Substitutions in a nanobody and their predicted effects on binding

The target is a polymerase beta nucleotidyltransferase domain-containing protein from a Bacillota bacterium.

Target sequence: MNIMDLIDKNKKNIIKVAKKYNIEKVKVSALTKKGKKFKDKDIKLLISFNGENTLYDLLSFKKEINDILKRNIDVSTIESIHPDLRKHINETIEIL

Starting nanobody sequence, numbered sequentially along the chain: EVQLVESGGGLVQAGGSLRLSCVASGIDVEDYWLAWYRQPPGNERDWVATIFSRFTNYADSVKGRFTVSRDNAKNTLYLQMNSLEPEDTATYYCWDKNNEIWGQGTLVTVSS

Structure prediction before any mutation:
């Protein structure tokens, strides 16, 4: 079962954990690997907190999500990605 | 080698419907991150819809009116466009994120 199947299967639990950490947006993004199918390691979550957060909140969310998915998915805030990529963030897949 | 060919564009009256097709070769539409974009006359390309795995996403301007889908047996991506408005007039392109390849585009003109 690939990471996208696991995200789909666990979508409700992911949303529940996101709300626990006051996260208002959860998006799925992929790192480009030209000419190849995306592997699990190419998939990452991009999140936005509602209000203030700490690095501890991010790492705790990442740990809970990875425990649910039984994988090691990268999680970053939308604010931490390159501005050029941020302009196109709405093109990504939305979980929340 | 990788090719995307759009079709189904044409002239349609406001309120009408069209279904666009994007036939792919060199990739499997089931496994790739695919999107529809559109370029209104004299403007830049705007994102319309994305499909990857069982997930879809839509630009706010088309939500509830447009549906992206695929037929894996025909290796074809579709865009069902309903309740068309003159503002939907554009050349529509399919896009393969994995290869960064565009199709040639298909023109949709919506008359009032």
């Amino acid at each position: 079962m690939n990471i996208m199947d696991l995200i789909d299967k666990n979508k409700k639990n992911i949303i529940k954990v996101a709300k626990k950490y006051n996260i208002e947006k959860v998006k799925v993004s992929a790192l480009t690997k030209k000419g190849k199918k995306f592997k699990d390691k190419d998939i990452k979550l991009l999140i936005s907190f509602n209000g203030e957060n700490t690095l501890y909140d991010l790492l705790s969310f990442k740990k809970e999500i990875n425990d649910i998915l039984k994988r090691n998915i990268d999680v970053s805030t939308i604010e931490s990605i390159h501005p050029d990529l941020r302009k196109h963030i709405n093109e990504t897949i939305e979980i929340l | 080698e990788v090719q995307l060919v759009e079709s189904g564009g044409g002239l349609v009256q406001a309120g009408g419907s069209l279904r666009l097709s994007c036939v792919a070769s060199g990739i499997d539409v089931e496994d790739y991150w695919l999107a529809w974009y559109r370029q209104p006359p004299g403007n830049e390309r705007d994102w319309v819809a994305t499909i990857f795995s069982r997930f879809t996403n839509y630009a706010d301007s088309v939500k509830g009116r447009f549906t992206v889908s695929r037929d894996n047996a025909k290796n074809t991506l579709y865009l069902q466009m309903n309740s068309l408005e003159p503002e939907d007039t554009a050349t529509y392109y399919c896009w393969d994120k994995n290869n960064e390849i565009w199709g040639q585009g298909t023109l949709v003109t919506v008359s009032s």

All structures and binding outcomes here are computational estimates, and none has been measured.

1. What happens to binding on changing the binder's serine 53 to glycine, arginine 54 to proline and asparagine 98 to glutamine? In CDR2, Ser53 rests against target Met4 and Arg54 forms salt bridges with target Asp5 and Asp8; in CDR3, Asn98 hydrogen-bonds to the target backbone at Gly35 and Lys36 and touches Phe38. Predicted binding strength decreases, so the starting design remains the template, the best design so far. Gly53 loses steady contact, Pro54 touches target Asp8 without a charge to pair with it, and Gln98 lacks the Lys36 bond. Any of these losses could contribute.

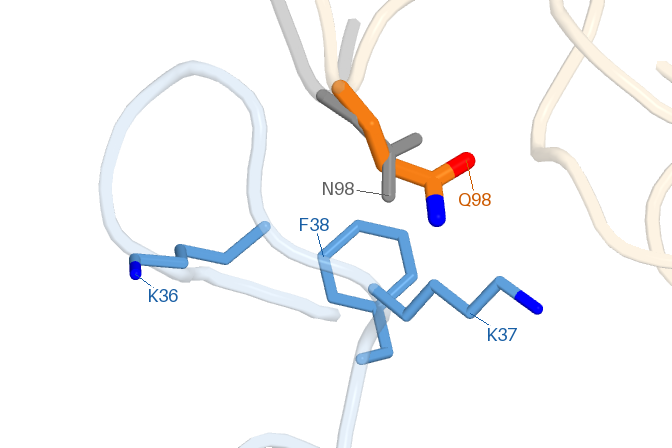
Asparagine 98 to glutamine, with the old side chain in gray, the new one in orange and target Lys36, Lys37 and Phe38 in blue. Dashes in these pictures mark polar contacts in a single prediction; the discussion ignores those that don't recur across predictions.

2. Does changing tyrosine 32 to phenylalanine and asparagine 99 to glycine make a better, worse or equivalent binder? Tyr32 in CDR1 lies against target Lys36 and Lys37, and Asn99 in CDR3 hydrogen-bonds to the backbone of target Gly35. The prediction is a better binder, and both substitutions enter the template. Phe32 keeps the lysine contacts and adds target Gly35, while Gly99 only grazes target Lys34 and Gly35. Shedding a hydroxyl and a side chain may let the binder settle closer to this target loop.

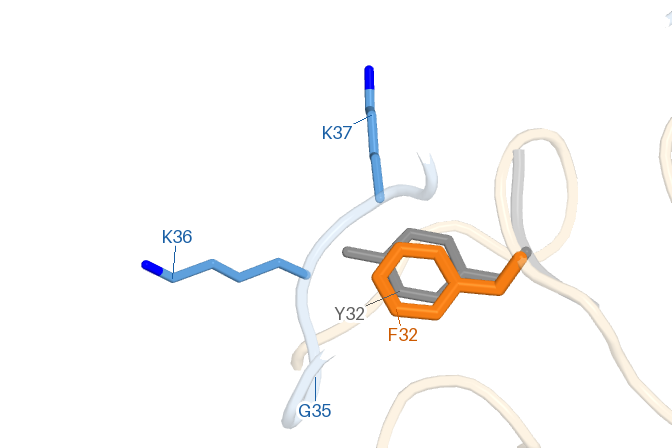
Tyrosine 32 to phenylalanine, beside target Gly35, Lys36 and Lys37.

3. Is the binder weakened by changing phenylalanine 52 to tyrosine, serine 53 to isoleucine and glycine 99 to asparagine? Phe52 in CDR2 sits among the target's hydrophobic Met4, Phe38, Ile43 and Ile93, Ser53 meets target Met4, and Gly99 makes little contact. It is predicted to be about equivalent, and the template stays. Tyr52 retains only target Met4 and Phe38, Ile53 touches Met4, and Asn99 regains its bond to Gly35. Gains near target His88 and Glu91 may offset packing lost by the binder's Phe32 and Phe55.

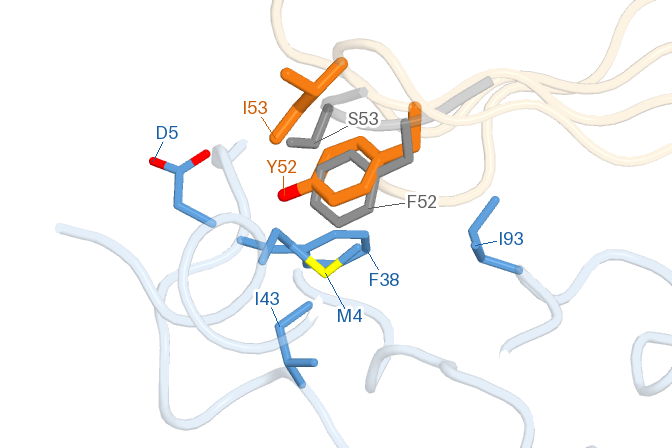
Phenylalanine 52 to tyrosine and serine 53 to isoleucine, with target Met4, Phe38, Ile43 and Ile93.

4. Would changing asparagine 98 to glutamine alone make any difference? In the template, Asn98 hydrogen-bonds along the target backbone from Lys33 to Lys36 and lies against Gly35 and Phe38. Yes, modelled binding is far weaker, and the substitution is dropped. Gln98 keeps much of this network but loses the backbone bond to target Lys33 and the packing against Gly35. The amide is the same, so the extra methylene probably disturbs a close fit between the loops.

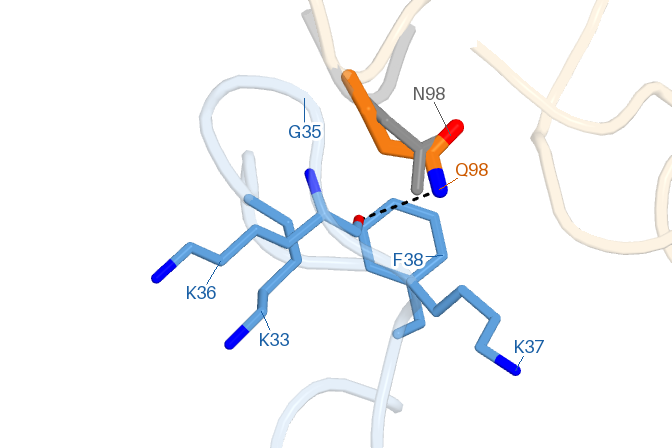
Asparagine 98 to glutamine, with target Lys33, Gly35, Lys36 and Phe38.

5. What is the impact of changing phenylalanine 32 to tyrosine and asparagine 98 to alanine? Phe32 covers target Gly35 through Lys37, and Asn98 bonds to the backbone of the same loop. Computed binding strength falls sharply, leaving the template unchanged. No reliable bound arrangement emerges, so the new contacts are unknown. Alanine's lack of an amide is a plausible cause, although the restored tyrosine may contribute.

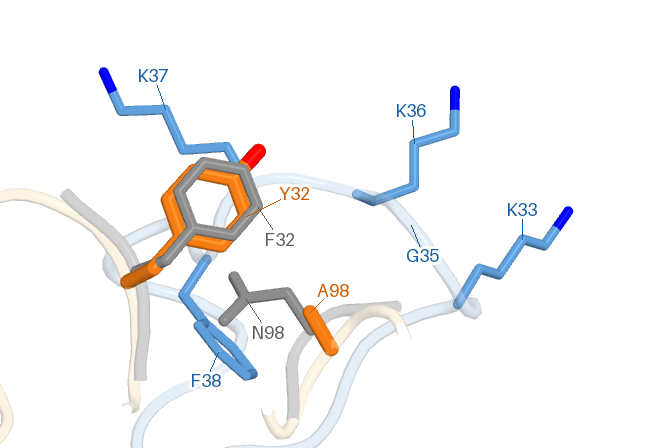
Asparagine 98 to alanine and phenylalanine 32 to tyrosine, near target Gly35, Lys36, Lys37 and Phe38.

6. Is the binder better, worse or equivalent after changing phenylalanine 52 to arginine, asparagine 57 to glycine and asparagine 98 to glycine? Phe52 occupies the target's hydrophobic patch, Asn57 in CDR2 bonds to the backbone of target Thr92 and touches Glu94, and Asn98 holds the target's Gly35 loop. It is predicted to be far worse and is set aside. The binder cannot be placed with confidence. A charge in a hydrophobic patch and the removal of both amides could each be costly.

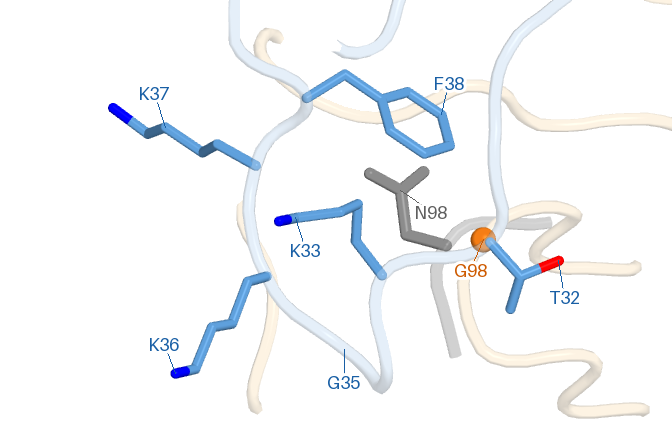
Asparagine 98 to glycine, laid onto the earlier design's pose beside target Lys33, Gly35, Lys36 and Phe38.

7. Does changing aspartate 31 to tryptophan, serine 53 to threonine and arginine 54 to methionine weaken the binder? Asp31 in CDR1 pairs with target Lys37, Ser53 touches target Met4, and Arg54 pairs with target Asp5 and Asp8. Yes, expected binding is much weaker, and the template stands. The modelled complex is too uncertain to show contacts. Neither tryptophan nor methionine can form a salt bridge, so lost charge pairing is a reasonable suspect.

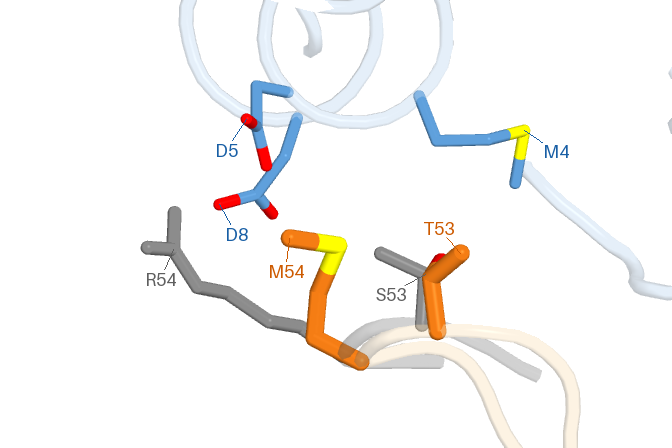
Arginine 54 to methionine and serine 53 to threonine, with target Met4, Asp5 and Asp8.

8. Would binding differ after changing phenylalanine 52 to tyrosine, serine 53 to isoleucine and glutamate 100 to serine? Phe52 and Ser53 meet the patch around target Met4, while Glu100 in CDR3 touches and hydrogen-bonds to target Thr32. Yes, it is predicted to be stronger, and all three substitutions join the template. Tyr52 contacts target Met4 and Phe38, Ile53 contacts Met4, and Ser100 only brushes Thr32. The binder's Trp95 and Lys97 gain packing against target Glu91, though its Tyr37 loses a bond there and Phe55 loses some packing. The same CDR2 pair brings no gain alongside Asn99 in trial 3, suggesting that small residues at 99 and 100 matter.

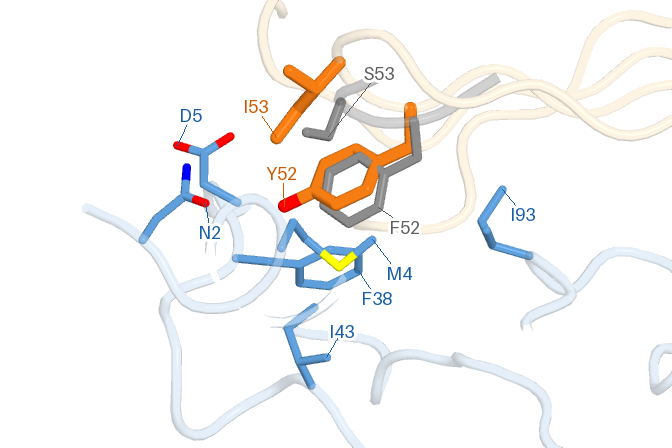
Phenylalanine 52 to tyrosine and serine 53 to isoleucine, among target Asn2, Met4, Phe38, Ile43 and Ile93.

9. How does binding respond to changing tryptophan 33 to phenylalanine, tyrosine 52 to isoleucine and glycine 99 to asparagine? Trp33 in CDR1 spans target Ser29, Ala30, Phe38, Thr92 and Ile93, Tyr52 meets target Met4 and Phe38, and Gly99 skims the target's Gly35 loop. Predicted strength drops steeply, so the template is kept. There is no trustworthy structure to inspect. Shrinking one aromatic side chain and replacing another may leave the surface around target Phe38 poorly covered.

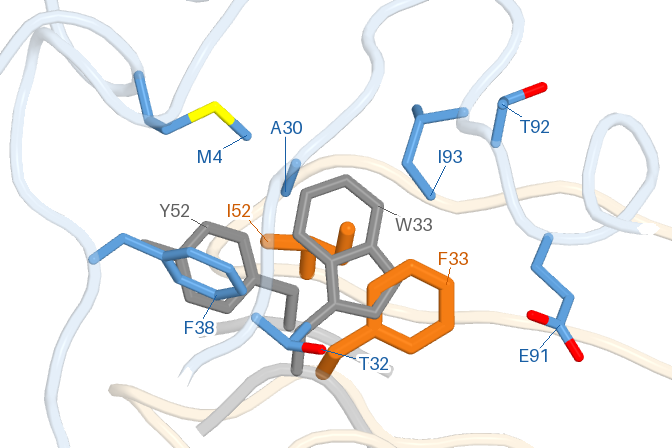
Tryptophan 33 to phenylalanine and tyrosine 52 to isoleucine, with target Met4, Ala30, Phe38 and Ile93.

10. Does changing threonine 50 to isoleucine and arginine 54 to asparagine leave the binder better, worse or the same? Thr50 in CDR2 hydrogen-bonds to the backbone of target Glu91, and Arg54 pairs with Asp5 and Asp8 on a target helix. It is computed to be worse, and neither substitution is kept. Ile50 trades the hydrogen bond for packing against target Thr92 and Ile93, while Asn54 scarcely reaches Asp8. The added packing apparently does not repay the lost polar interactions.

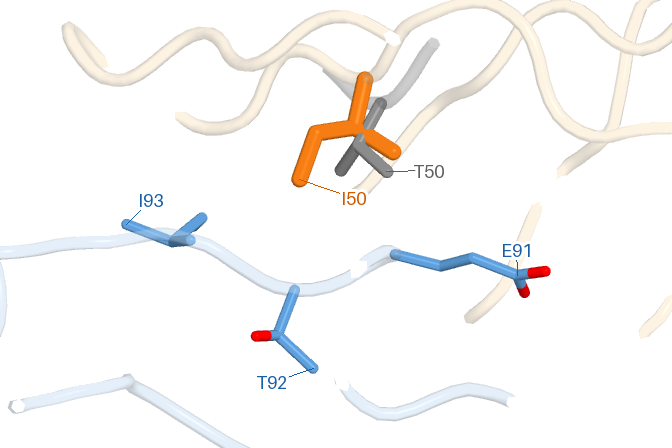
Threonine 50 to isoleucine, beside target Glu91, Thr92 and Ile93.

11. Might changing serine 100 to glycine make a weaker binder? Ser100 has only a glancing contact with target Thr32. It is in fact predicted to be stronger, and Gly100 enters the template. Glycine hardly touches Thr32 either, but contacts shift around target Glu91: the binder's Trp33 and Ala35 now lie against it, Lys97 loses its packing there, and Thr50 bonds to its side chain instead of its backbone. The benefit is probably indirect, with a more flexible CDR3 letting the binder sit differently.

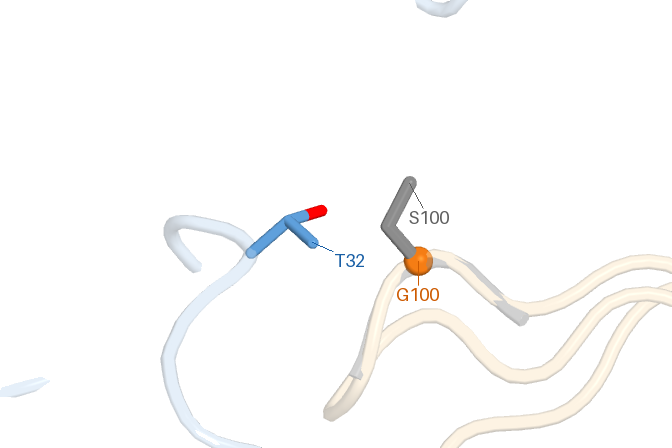
Serine 100 to glycine, near target Thr32.

12. Would changing asparagine 57 to lysine alter binding? Asn57 hydrogen-bonds to the backbone of target Thr92. Yes, modelled binding is far weaker, and the template keeps asparagine. Lys57 preserves that bond and adds a salt bridge with target Glu94, but it also approaches the positive charge of target Lys27. Repulsion there, together with contacts that the binder's Thr50 and Lys97 lose at target Glu91, may outweigh the new pairing.

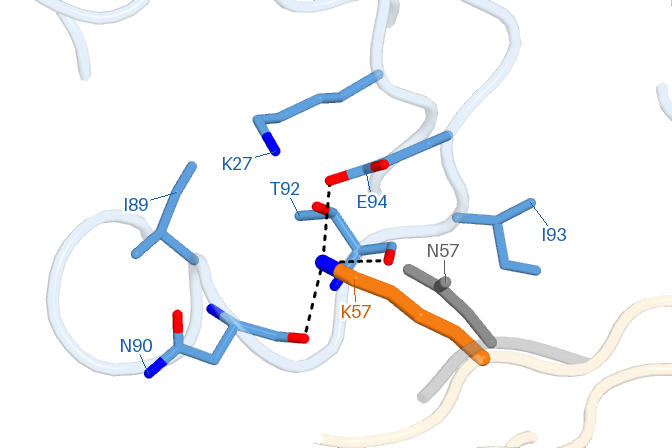
Asparagine 57 to lysine, with target Lys27, Thr92 and Glu94.

13. What is the effect of changing tyrosine 52 to leucine and asparagine 98 to glycine? Both touch target Phe38; Tyr52 also meets target Met4, and Asn98 bonds to the target backbone at Lys33, Gly35 and Lys36. Expected binding strength decreases greatly, and the template is unchanged. The prediction settles on no dependable complex. Losing support around target Phe38 may be responsible, though the two effects cannot be separated.

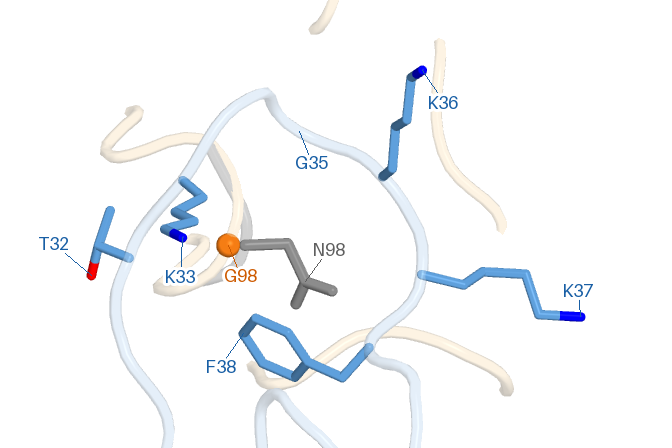
Asparagine 98 to glycine, overlaid on the earlier design's pose with target Lys33, Gly35, Lys36 and Phe38.

14. Is a better, worse or equivalent binder made by changing asparagine 98 to glutamate and glycine 99 to serine? Asn98 bonds along the target's Gly35 loop, which Gly99 touches only lightly. The prediction is a far worse binder, which is not carried forward. Glu98 keeps the backbone bonds to target Lys33 and Gly35 and lies against Lys36, Lys37 and Phe38, but loses the Lys36 hydrogen bond and forms no salt bridge. Ser99 remains peripheral. Despite the nearby lysines, fit seems to matter more at 98 than opposite charge.

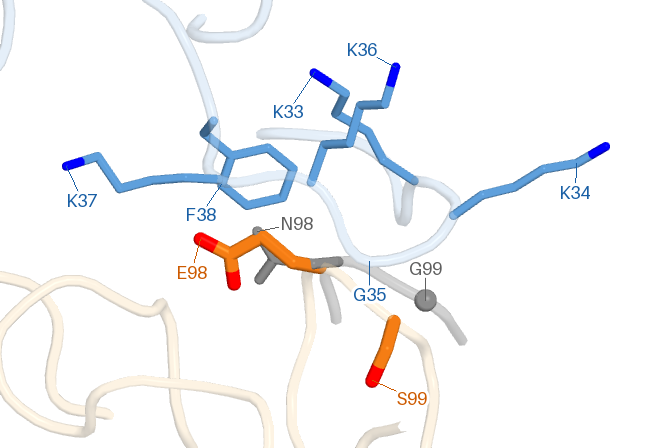
Asparagine 98 to glutamate and glycine 99 to serine, along target Lys33 through Phe38.

15. Does binding weaken on changing phenylalanine 32 to methionine and lysine 97 to threonine? Phe32 covers target Gly35 through Lys37, while Lys97 in CDR3 touches target Ala30 and Phe38, hydrogen-bonds with Thr32 and Glu91, and forms a salt bridge with Glu91. Yes, it is predicted to weaken greatly, so the template stays. Met32 finds no lasting contact, and Thr97 merely rests against target Glu91. Both the flat ring and the long, positive side chain may be missed.

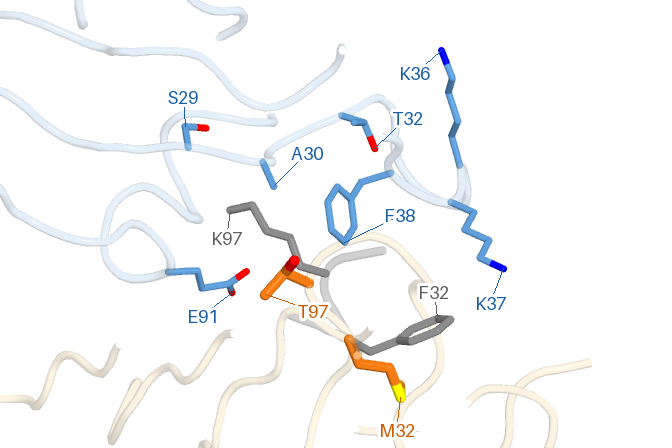
Lysine 97 to threonine and phenylalanine 32 to methionine, with target Ala30, Lys36, Lys37, Phe38 and Glu91.

16. Would the binder behave differently after changing phenylalanine 55 to leucine? Phe55 in CDR2 lies against target Met4, Asp8 and Ile93. Yes, computed binding is far weaker, and the template retains phenylalanine. Leu55 touches the same residues, so its own contacts do not explain the drop. Other binder residues lose contacts with target His88 and Glu91, hinting that the ring helps position the wider interface.

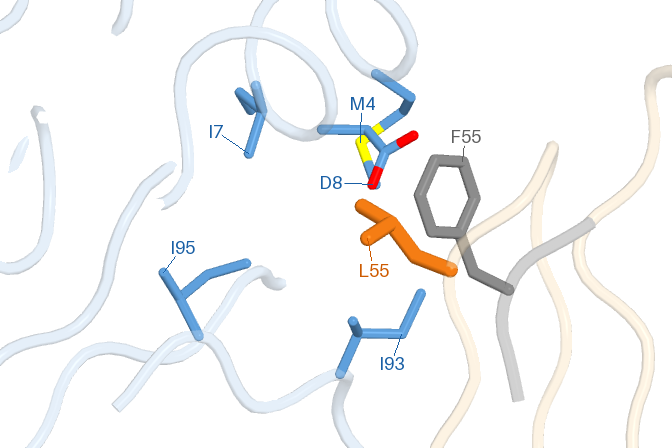
Phenylalanine 55 to leucine, among target Met4, Ile7, Asp8, Ile93 and Ile95.

17. What follows from changing aspartate 31 to serine, tryptophan 33 to tyrosine and glycine 99 to aspartate? Asp31 pairs with target Lys37, Trp33 spans target Val28 through Ala30, Phe38 and Glu91 through Ile93, and Gly99 grazes the target's Gly35 loop. Predicted binding strength falls sharply, and the template stands. The binder's position is too uncertain to assign contacts. A lost salt bridge, a smaller ring or crowding at 99 could each play a part.

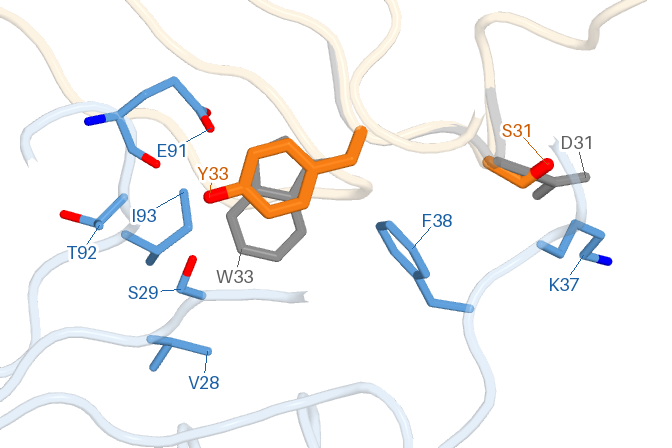
Tryptophan 33 to tyrosine and aspartate 31 to serine, laid onto the earlier design's pose with target Ser29, Lys37, Phe38, Glu91 and Ile93.

The best design overall is the template from trial 11, predicted to bind far better than the start and modelled with a confident interface. It carries tyrosine 32 to phenylalanine, phenylalanine 52 to tyrosine, serine 53 to isoleucine, asparagine 99 to glycine and glutamate 100 to glycine.

Final sequence: EVQLVESGGGLVQAGGSLRLSCVASGIDVEDFWLAWYRQPPGNERDWVATIYIRFTNYADSVKGRFTVSRDNAKNTLYLQMNSLEPEDTATYYCWDKNGGIWGQGTLVTVSS

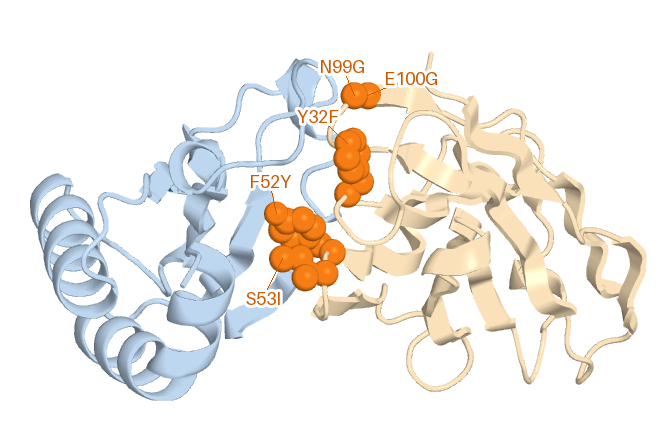
The whole final complex, with the target in pale blue, the binder in pale orange and the side chains that differ from the start as orange spheres.

What does this target want from a binder? Along its lysine-rich loop, the predictions favor binder Asn98 for a close backbone fit, Phe32 for packing and Asp31 opposite target Lys37. They favor glycine at binder position 100 and, less certainly, at 99. Over the hydrophobic surface of target Met4, Phe38 and Ile93, they favor aromatic binder residues: Trp33, Phe55 and tyrosine or phenylalanine at 52, with isoleucine accepted at 53. The binder's Arg54 complements target Asp5 and Asp8, its Thr50 and Lys97 engage target Glu91, and its neutral Asn57 bonds to target Thr92.

The clearest things to avoid are glutamine at 98, lysine at 57 and leucine at 55, each of which alone greatly weakens predicted binding. The predictions also disfavor shrinking Trp33, giving up the rings at 32 or 52, and removing the charges at 31, 54 or 97, though that evidence comes only from combined substitutions.